Design review of a minibinder against BolA

The target was a truncated BolA protein from Alphaproteobacteria.

Target sequence: MGLAEEIRSRLQEAFAPTRLEVRNDSARHAGHAGDDGTGESHWHVAIEAPAFADMSRLARHRAVHDALGPDIMGRIHALGLEIG

Starting binder sequence: QFFLTKEELDEIVNGGQSLDEQIFLIAQLSGVEVDVGREAFRDPESKRRALAALREEIERRAAQ

Folding the sequences together gives this model.
Amino acid sequence: MGLAEEIRSRLQEAFAPTRLEVRNDSARHAGHAGDDGTGESHWHVAIEAPAFADMSRLARHRAVHDALGPDIMGRIHALGLEIG
Amino acid sequence: QFFLTKEELDEIVNGGQSLDEQIFLIAQLSGVEVDVGREAFRDPESKRRALAALREEIERRAAQ
């Protein structure tokens, strides 16, 4: 199972989002200090869900981090988030 | 563009999150870049040092 599919699945289950985009940004960072050559090191997620409307900025980021979990978060080097 | 308030910093540090979560949240909300895949962040002591350095940098910026 690919990492994009794992990320999408966990966020779908956690938030039932109205919008969910998961993009592999690793090619844009090829040759950077953070590039480990795996092709799965840099990610961007845009997510919109009703549950976020009542959350603070901190709570939204915490909830997404918790939904992805330590195994996914340990496999990536950078995650860009748009939460709404 | 990103800006972390003292209240948000205190909430992150005191809210019972793991060291990994604290580092992630502080970096995301403050705009201070941290490469969490670096070897220095693989053990708890290195993570604590990184967190302390992040907190000092955030407080330094807030004092300006």

Nothing here was measured experimentally; the structures and the effects on binding are all computational predictions.

Trial 1 made the replacements E8D and L25F in the starting binder, the first reference. In helix 1, E8 had formed a salt bridge with target R57, while L25 in helix 2 lay against target L58, H61 and R62. The pair was computed to be unfavorable. No reliable pose emerged; aspartate may have been too short, or phenylalanine too bulky.

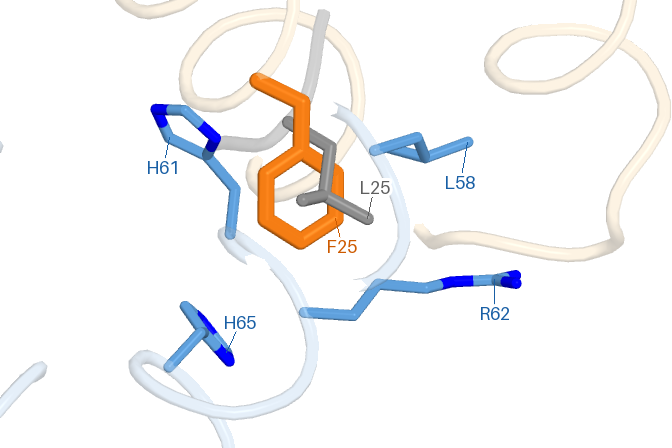
L25F beside target L58, H61, R62 and H65, with the old side chain gray, the new one orange and target residues blue. Here and below, any dashes link polar atoms that lie close in one sampled model; the discussion ignores those that don't recur across predictions.

Trial 2 changed only the salt-bridge partner of target R57, through E8Q. This was expected to reduce affinity. The binder's placement became uncertain, and since glutamine is about the size of glutamate, the lost charge was the likely cause.

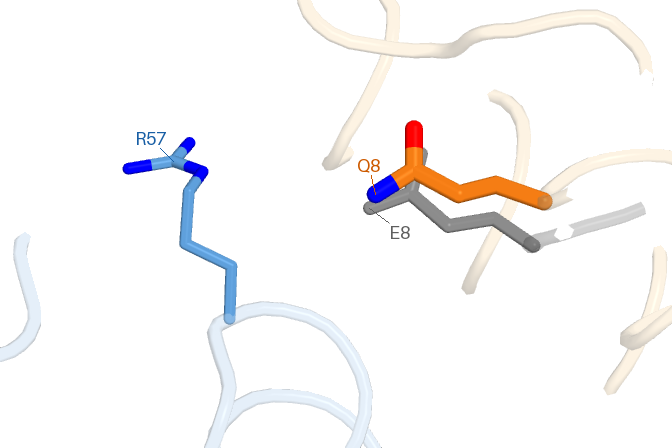
E8Q with target R57.

Trial 3 introduced E21Y in helix 2, where the glutamate had rested on target H65, close to the like charge of target D66. The replacement was predicted to destabilize the complex. It gave no dependable pose, and the large ring perhaps cost more than any relief from repulsion.

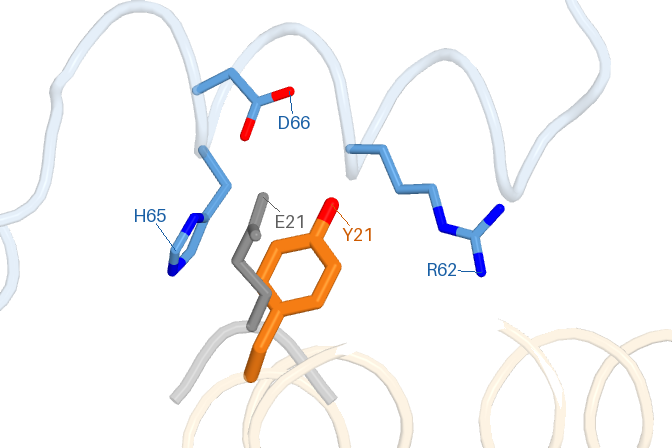
E21Y near target R62, H65 and D66.

Trial 4 tested F3G in the N-terminal loop, whose backbone hydrogen-bonded there to target R57. Computed to be favorable, it became the reference. The backbone bond survived. Binder F24 exchanged contact with target L81 for A78, while binder L25 gained packing and Q28 a hydrogen bond with target H65. Removing the ring may have let helix 2 settle differently.

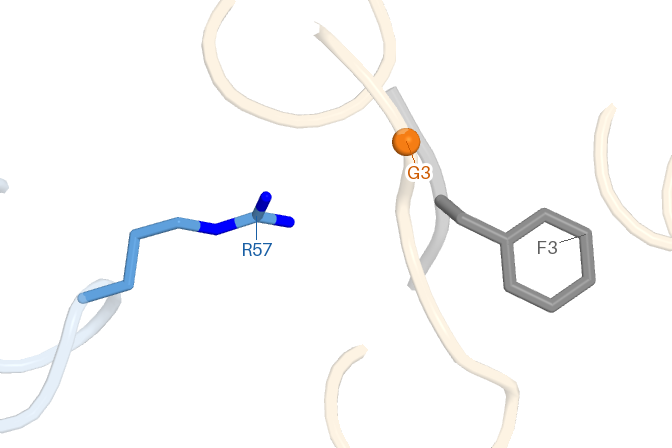
F3G next to target R57.

Trial 5 combined E8D with D35M. E8 had paired with target R57, and D35 in helix 3 had grazed target G34, H42 and H77. Affinity was expected to fall sharply. The variant could not be placed reliably; a weakened salt bridge and the loss of a polar group near the histidines could both have contributed.

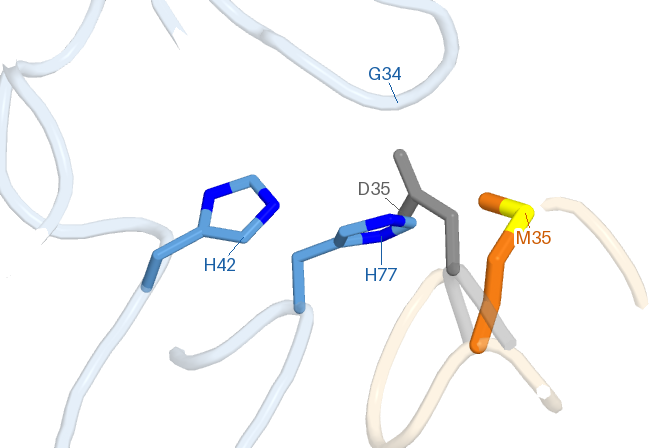
D35M with target G34, H42 and H77.

Trial 6 made Q28S and L29S in helix 2. Q28 had touched target H61 and L81 and hydrogen-bonded to target H65 and the L79 backbone; L29 had lain against target R57, L58 and H61. Together they were predicted to destabilize the complex greatly. No trustworthy pose remained, probably because two serines could not fill the vacated space.

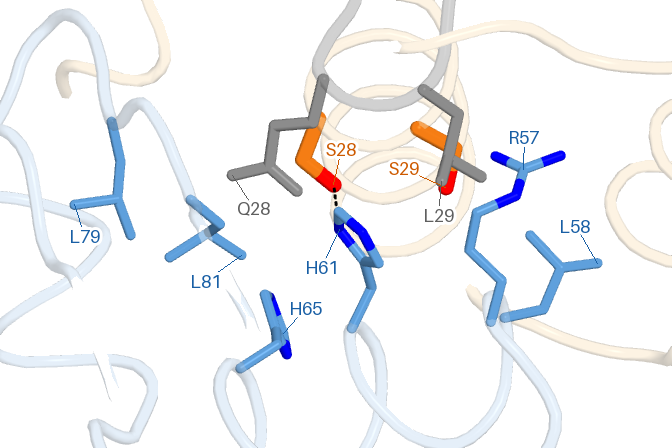
Q28S and L29S among target R57, L58, H61, H65, L79 and L81.

Trial 7 put G3E and L4D into the loop, where the G3 backbone had bonded to target R57 and L4 had brushed it. The computed effect was unfavorable, and the pose was uncertain. Acids near an arginine might seem complementary, but these may have disturbed the loop's shape.

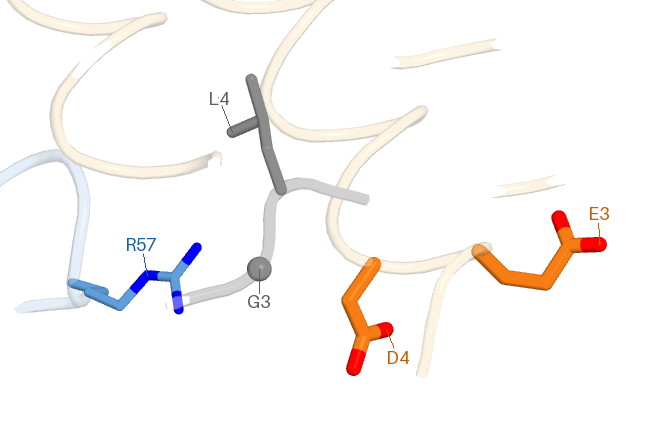
G3E and L4D near target R57, with the variant laid onto the earlier design's pose.

Trial 8 paired G3E, at the same backbone contact with target R57, with V34F in helix 3, where valine had lightly touched target H77 and A78. A reduction in affinity was expected. Without a reliable pose, lost glycine flexibility and crowding by phenylalanine both remained plausible causes.

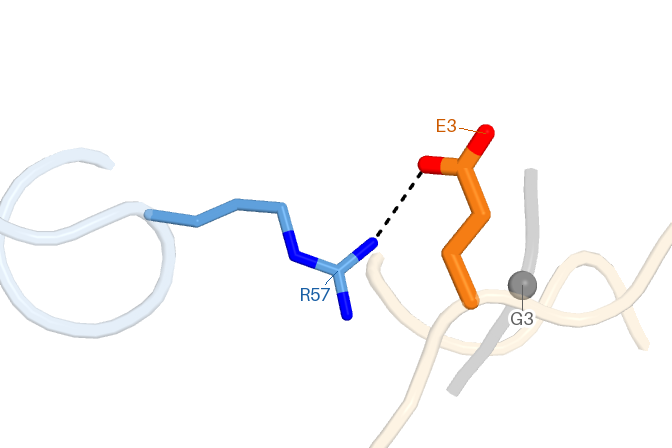
G3E beside target R57.

Trial 9 made I58A in binder helix 4, at a position with no steady target contact. Predicted stability was essentially unchanged, and the reference was kept. Alanine made no steady contact either. Binder F24 shifted from target A78 back to L81, and binder L25 and Q28 lost their packing and hydrogen bond with target H65, suggesting that those details mattered little.

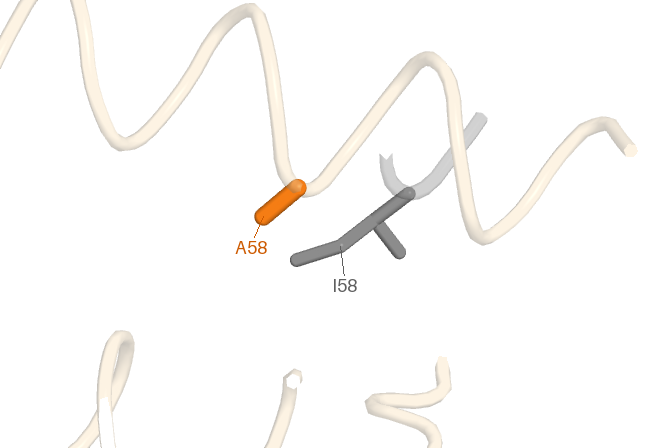
I58A, with no target residue close enough to be drawn.

Trial 10 joined F2Y with G37I. F2 in the loop had lacked a steady contact, and G37 in helix 3 had only skimmed target H77. The pair was predicted to stabilize the complex and was carried forward. Neither new residue held a steady contact, but binder V34 now packed against target A78, and binder R38 hydrogen-bonded to the side chain and backbone of target H77. The benefit was probably indirect, perhaps through better seating of helix 3.

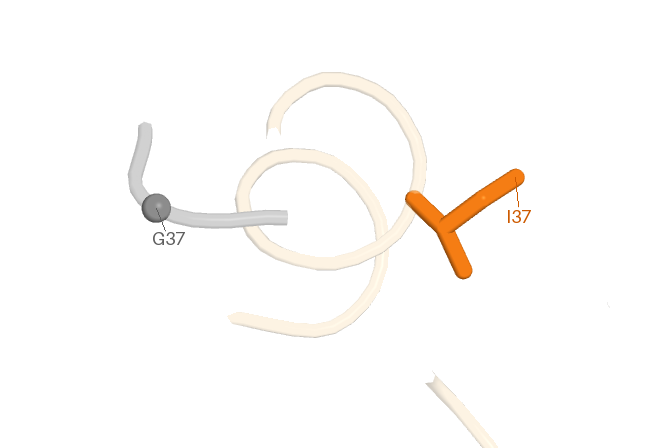
G37I, with the old binder laid onto the new pose and no target residue near enough to be drawn.

Trial 11 placed E8R and I12P in helix 1, where E8 had bridged to target R57 and I12 had leaned on target L58. The result was computed to be strongly unfavorable, with no dependable pose. Arginine likely repelled R57, and proline may have broken the helix.

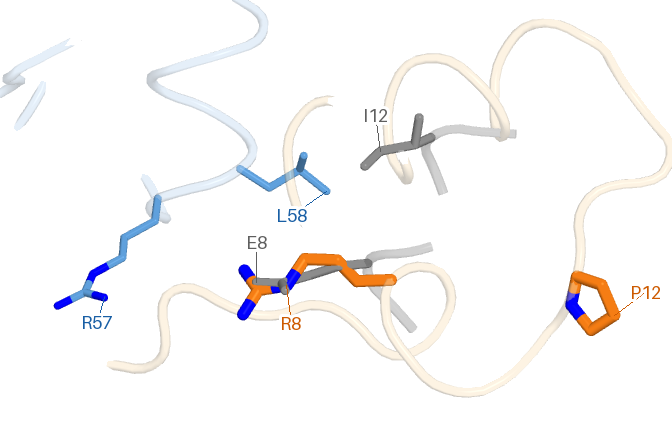
E8R and I12P with target R57 and L58.

Trial 12 tested L4V and R38I. L4 had made only a glancing contact with target R57, whereas R38 had packed against and hydrogen-bonded to target H77. These replacements were expected to reduce affinity substantially. The pose was unresolved. Isoleucine's side chain cannot form hydrogen bonds, a plausible cause, although L4V may have shared the cost.

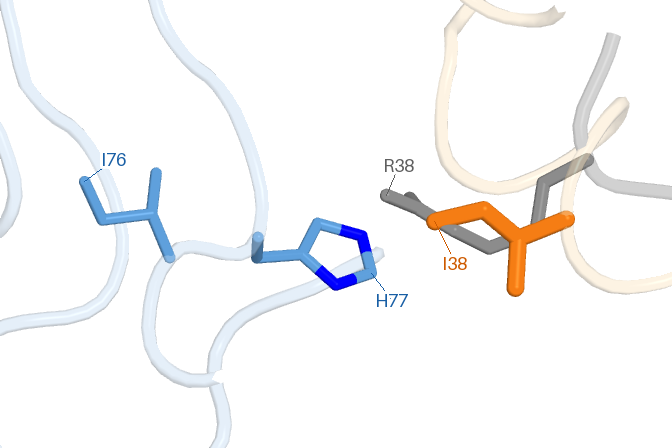
R38I near target I76 and H77, with the variant laid onto the earlier design's pose.

Trial 13 made Q28A and R38Q. Q28 had hydrogen-bonded to target H65 and the L79 backbone, and R38 to target H77. The complex was predicted to be destabilized. Binder A28 scarcely reached target H61, and Q38 only brushed H77. Binder E21 gained a hydrogen bond to H65, apparently too little to offset the lost bonds.

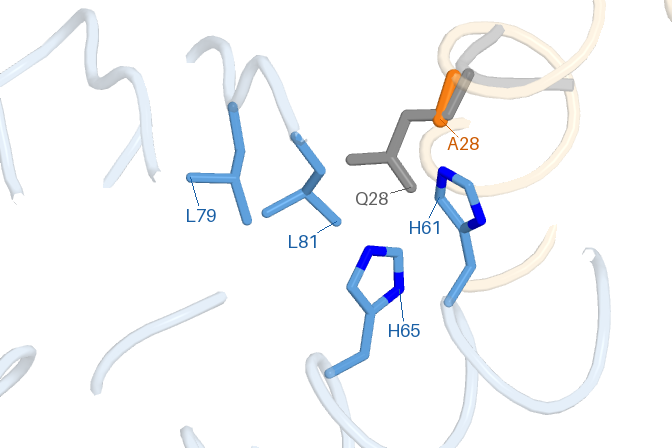
Q28A with target H61, H65, L79 and L81.

Trial 14 combined I12V, at a residue resting on target L58, with I58A, away from the interface. The variant was expected to enhance affinity and became the reference. V12 kept the packing, and the binder's Q1 backbone gained a hydrogen bond to target R57, while binder L29 lost its backbone bond to R57 and its contact with target L58. These shifts did not clearly explain the gain.

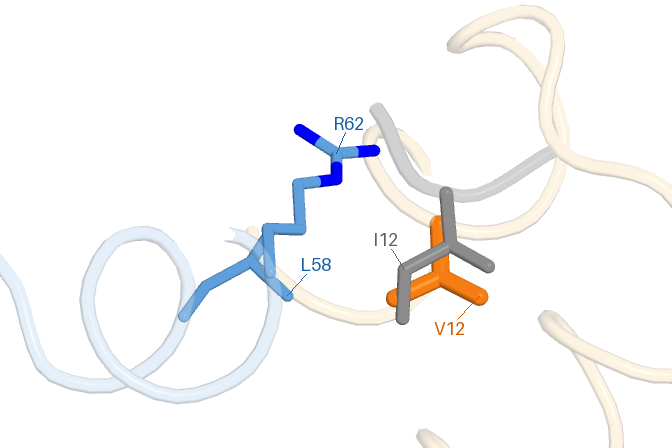
I12V beside target L58 and R62.

Trial 15 made V12I and F24L. V12 had touched target L58, and F24 in helix 2 had spread across target H65, M73, I76, H77, A78 and L79. The computed effect was about neutral, so the reference stood. I12 still met L58, L24 made only light contacts, and binder E21 no longer sat near target D66. Reduced repulsion may have balanced the thinner packing.

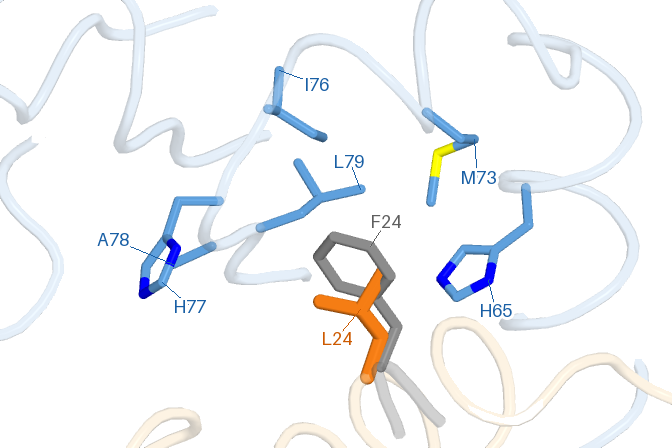
F24L among target H65, M73, I76, H77, A78 and L79.

Trial 16 introduced D35N, where the aspartate by then packed against and hydrogen-bonded to target H77. It was predicted to destabilize the complex. N35 held no steady contact, and binder R38 lost its bond to the H77 side chain, although binder L29 regained its backbone bond to target R57. The carboxylate may have helped organize both H77 and R38.

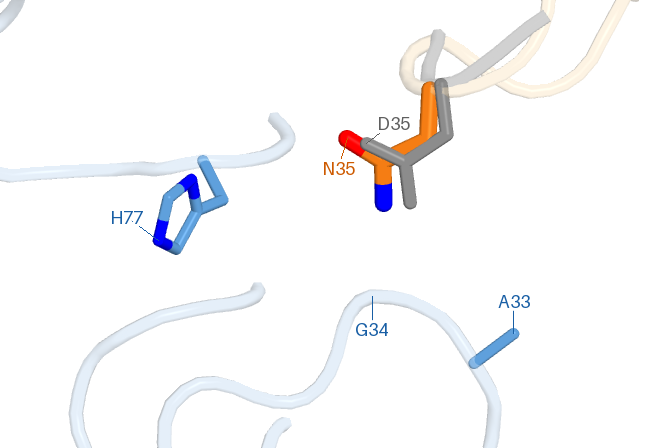
D35N near target A33, G34 and H77.

Trial 17 tested E11N and E21Q. E11 in helix 1 had touched target L58 and formed a salt bridge and a backbone hydrogen bond with target R62; E21 had sat near target D66. Little change in affinity was expected, and neither replacement was kept. N11 retained all but the salt bridge, Q21 lay against target H65, and binder L29 again bonded to target R57. Either both charges mattered little or their effects canceled.

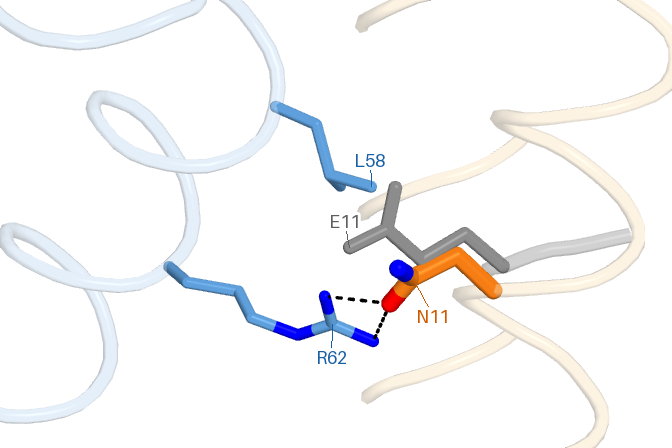
E11N with target L58 and R62.

Trial 18 combined E21D, near target D66, with Q28F, where glutamine had contacted target H61 and L81 and bonded to target H65 and the L79 backbone. This was computed to be highly unfavorable. No reliable pose was found. Phenylalanine probably crowded the site while forfeiting the hydrogen bonds, though the shorter acid may also have contributed.

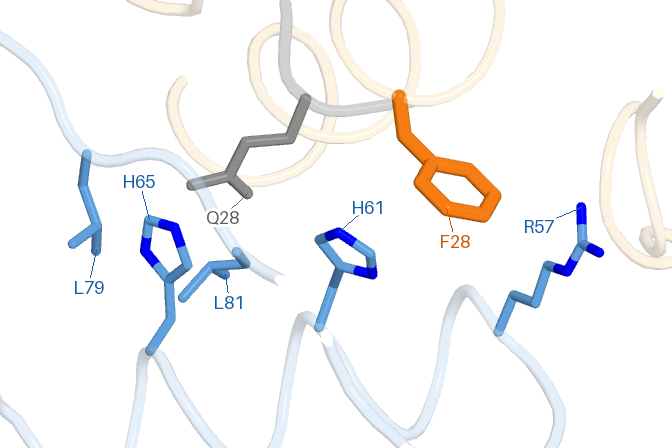
Q28F among target R57, H61, H65, L79 and L81.

The best design came from trial 14. It carried F2Y, F3G, I12V, G37I and I58A, had a confidently modelled interface, and was predicted to form a far more stable complex than the starting binder.

Final binder sequence: QYGLTKEELDEVVNGGQSLDEQIFLIAQLSGVEVDVIREAFRDPESKRRALAALREEAERRAAQ

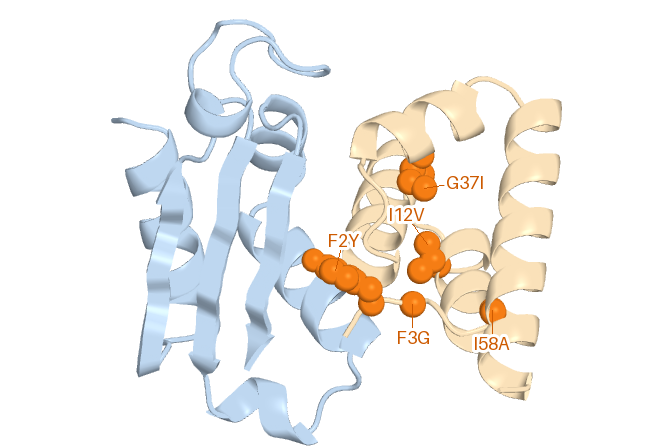
The whole final complex, with the target pale blue, the binder pale orange and side chains that differ from the start as orange spheres.

Overall, the predictions favored a helix 2 that laid hydrophobic F24, L25 and L29 across the target helix bearing L58, H61 and H65 and the adjoining strand, with Q28 hydrogen-bonding to the target's L79 backbone. On one flank they favored binder E8 opposite target R57, glycine at position 3, and valine or isoleucine at 12 against target L58. On the other, they favored binder D35 and R38 around target H77. Binder positions 11, 21 and 24 tolerated asparagine, glutamine and leucine, respectively, in the pairs tested. The predictions argued against neutralizing E8 or D35 and against tyrosine at 21. On the evidence of paired replacements only, they also disfavored shrinking or enlarging Q28, shortening E8 or R38, acids at 3 and 4, proline at 12, phenylalanine at 25 or 34, and serine at 29.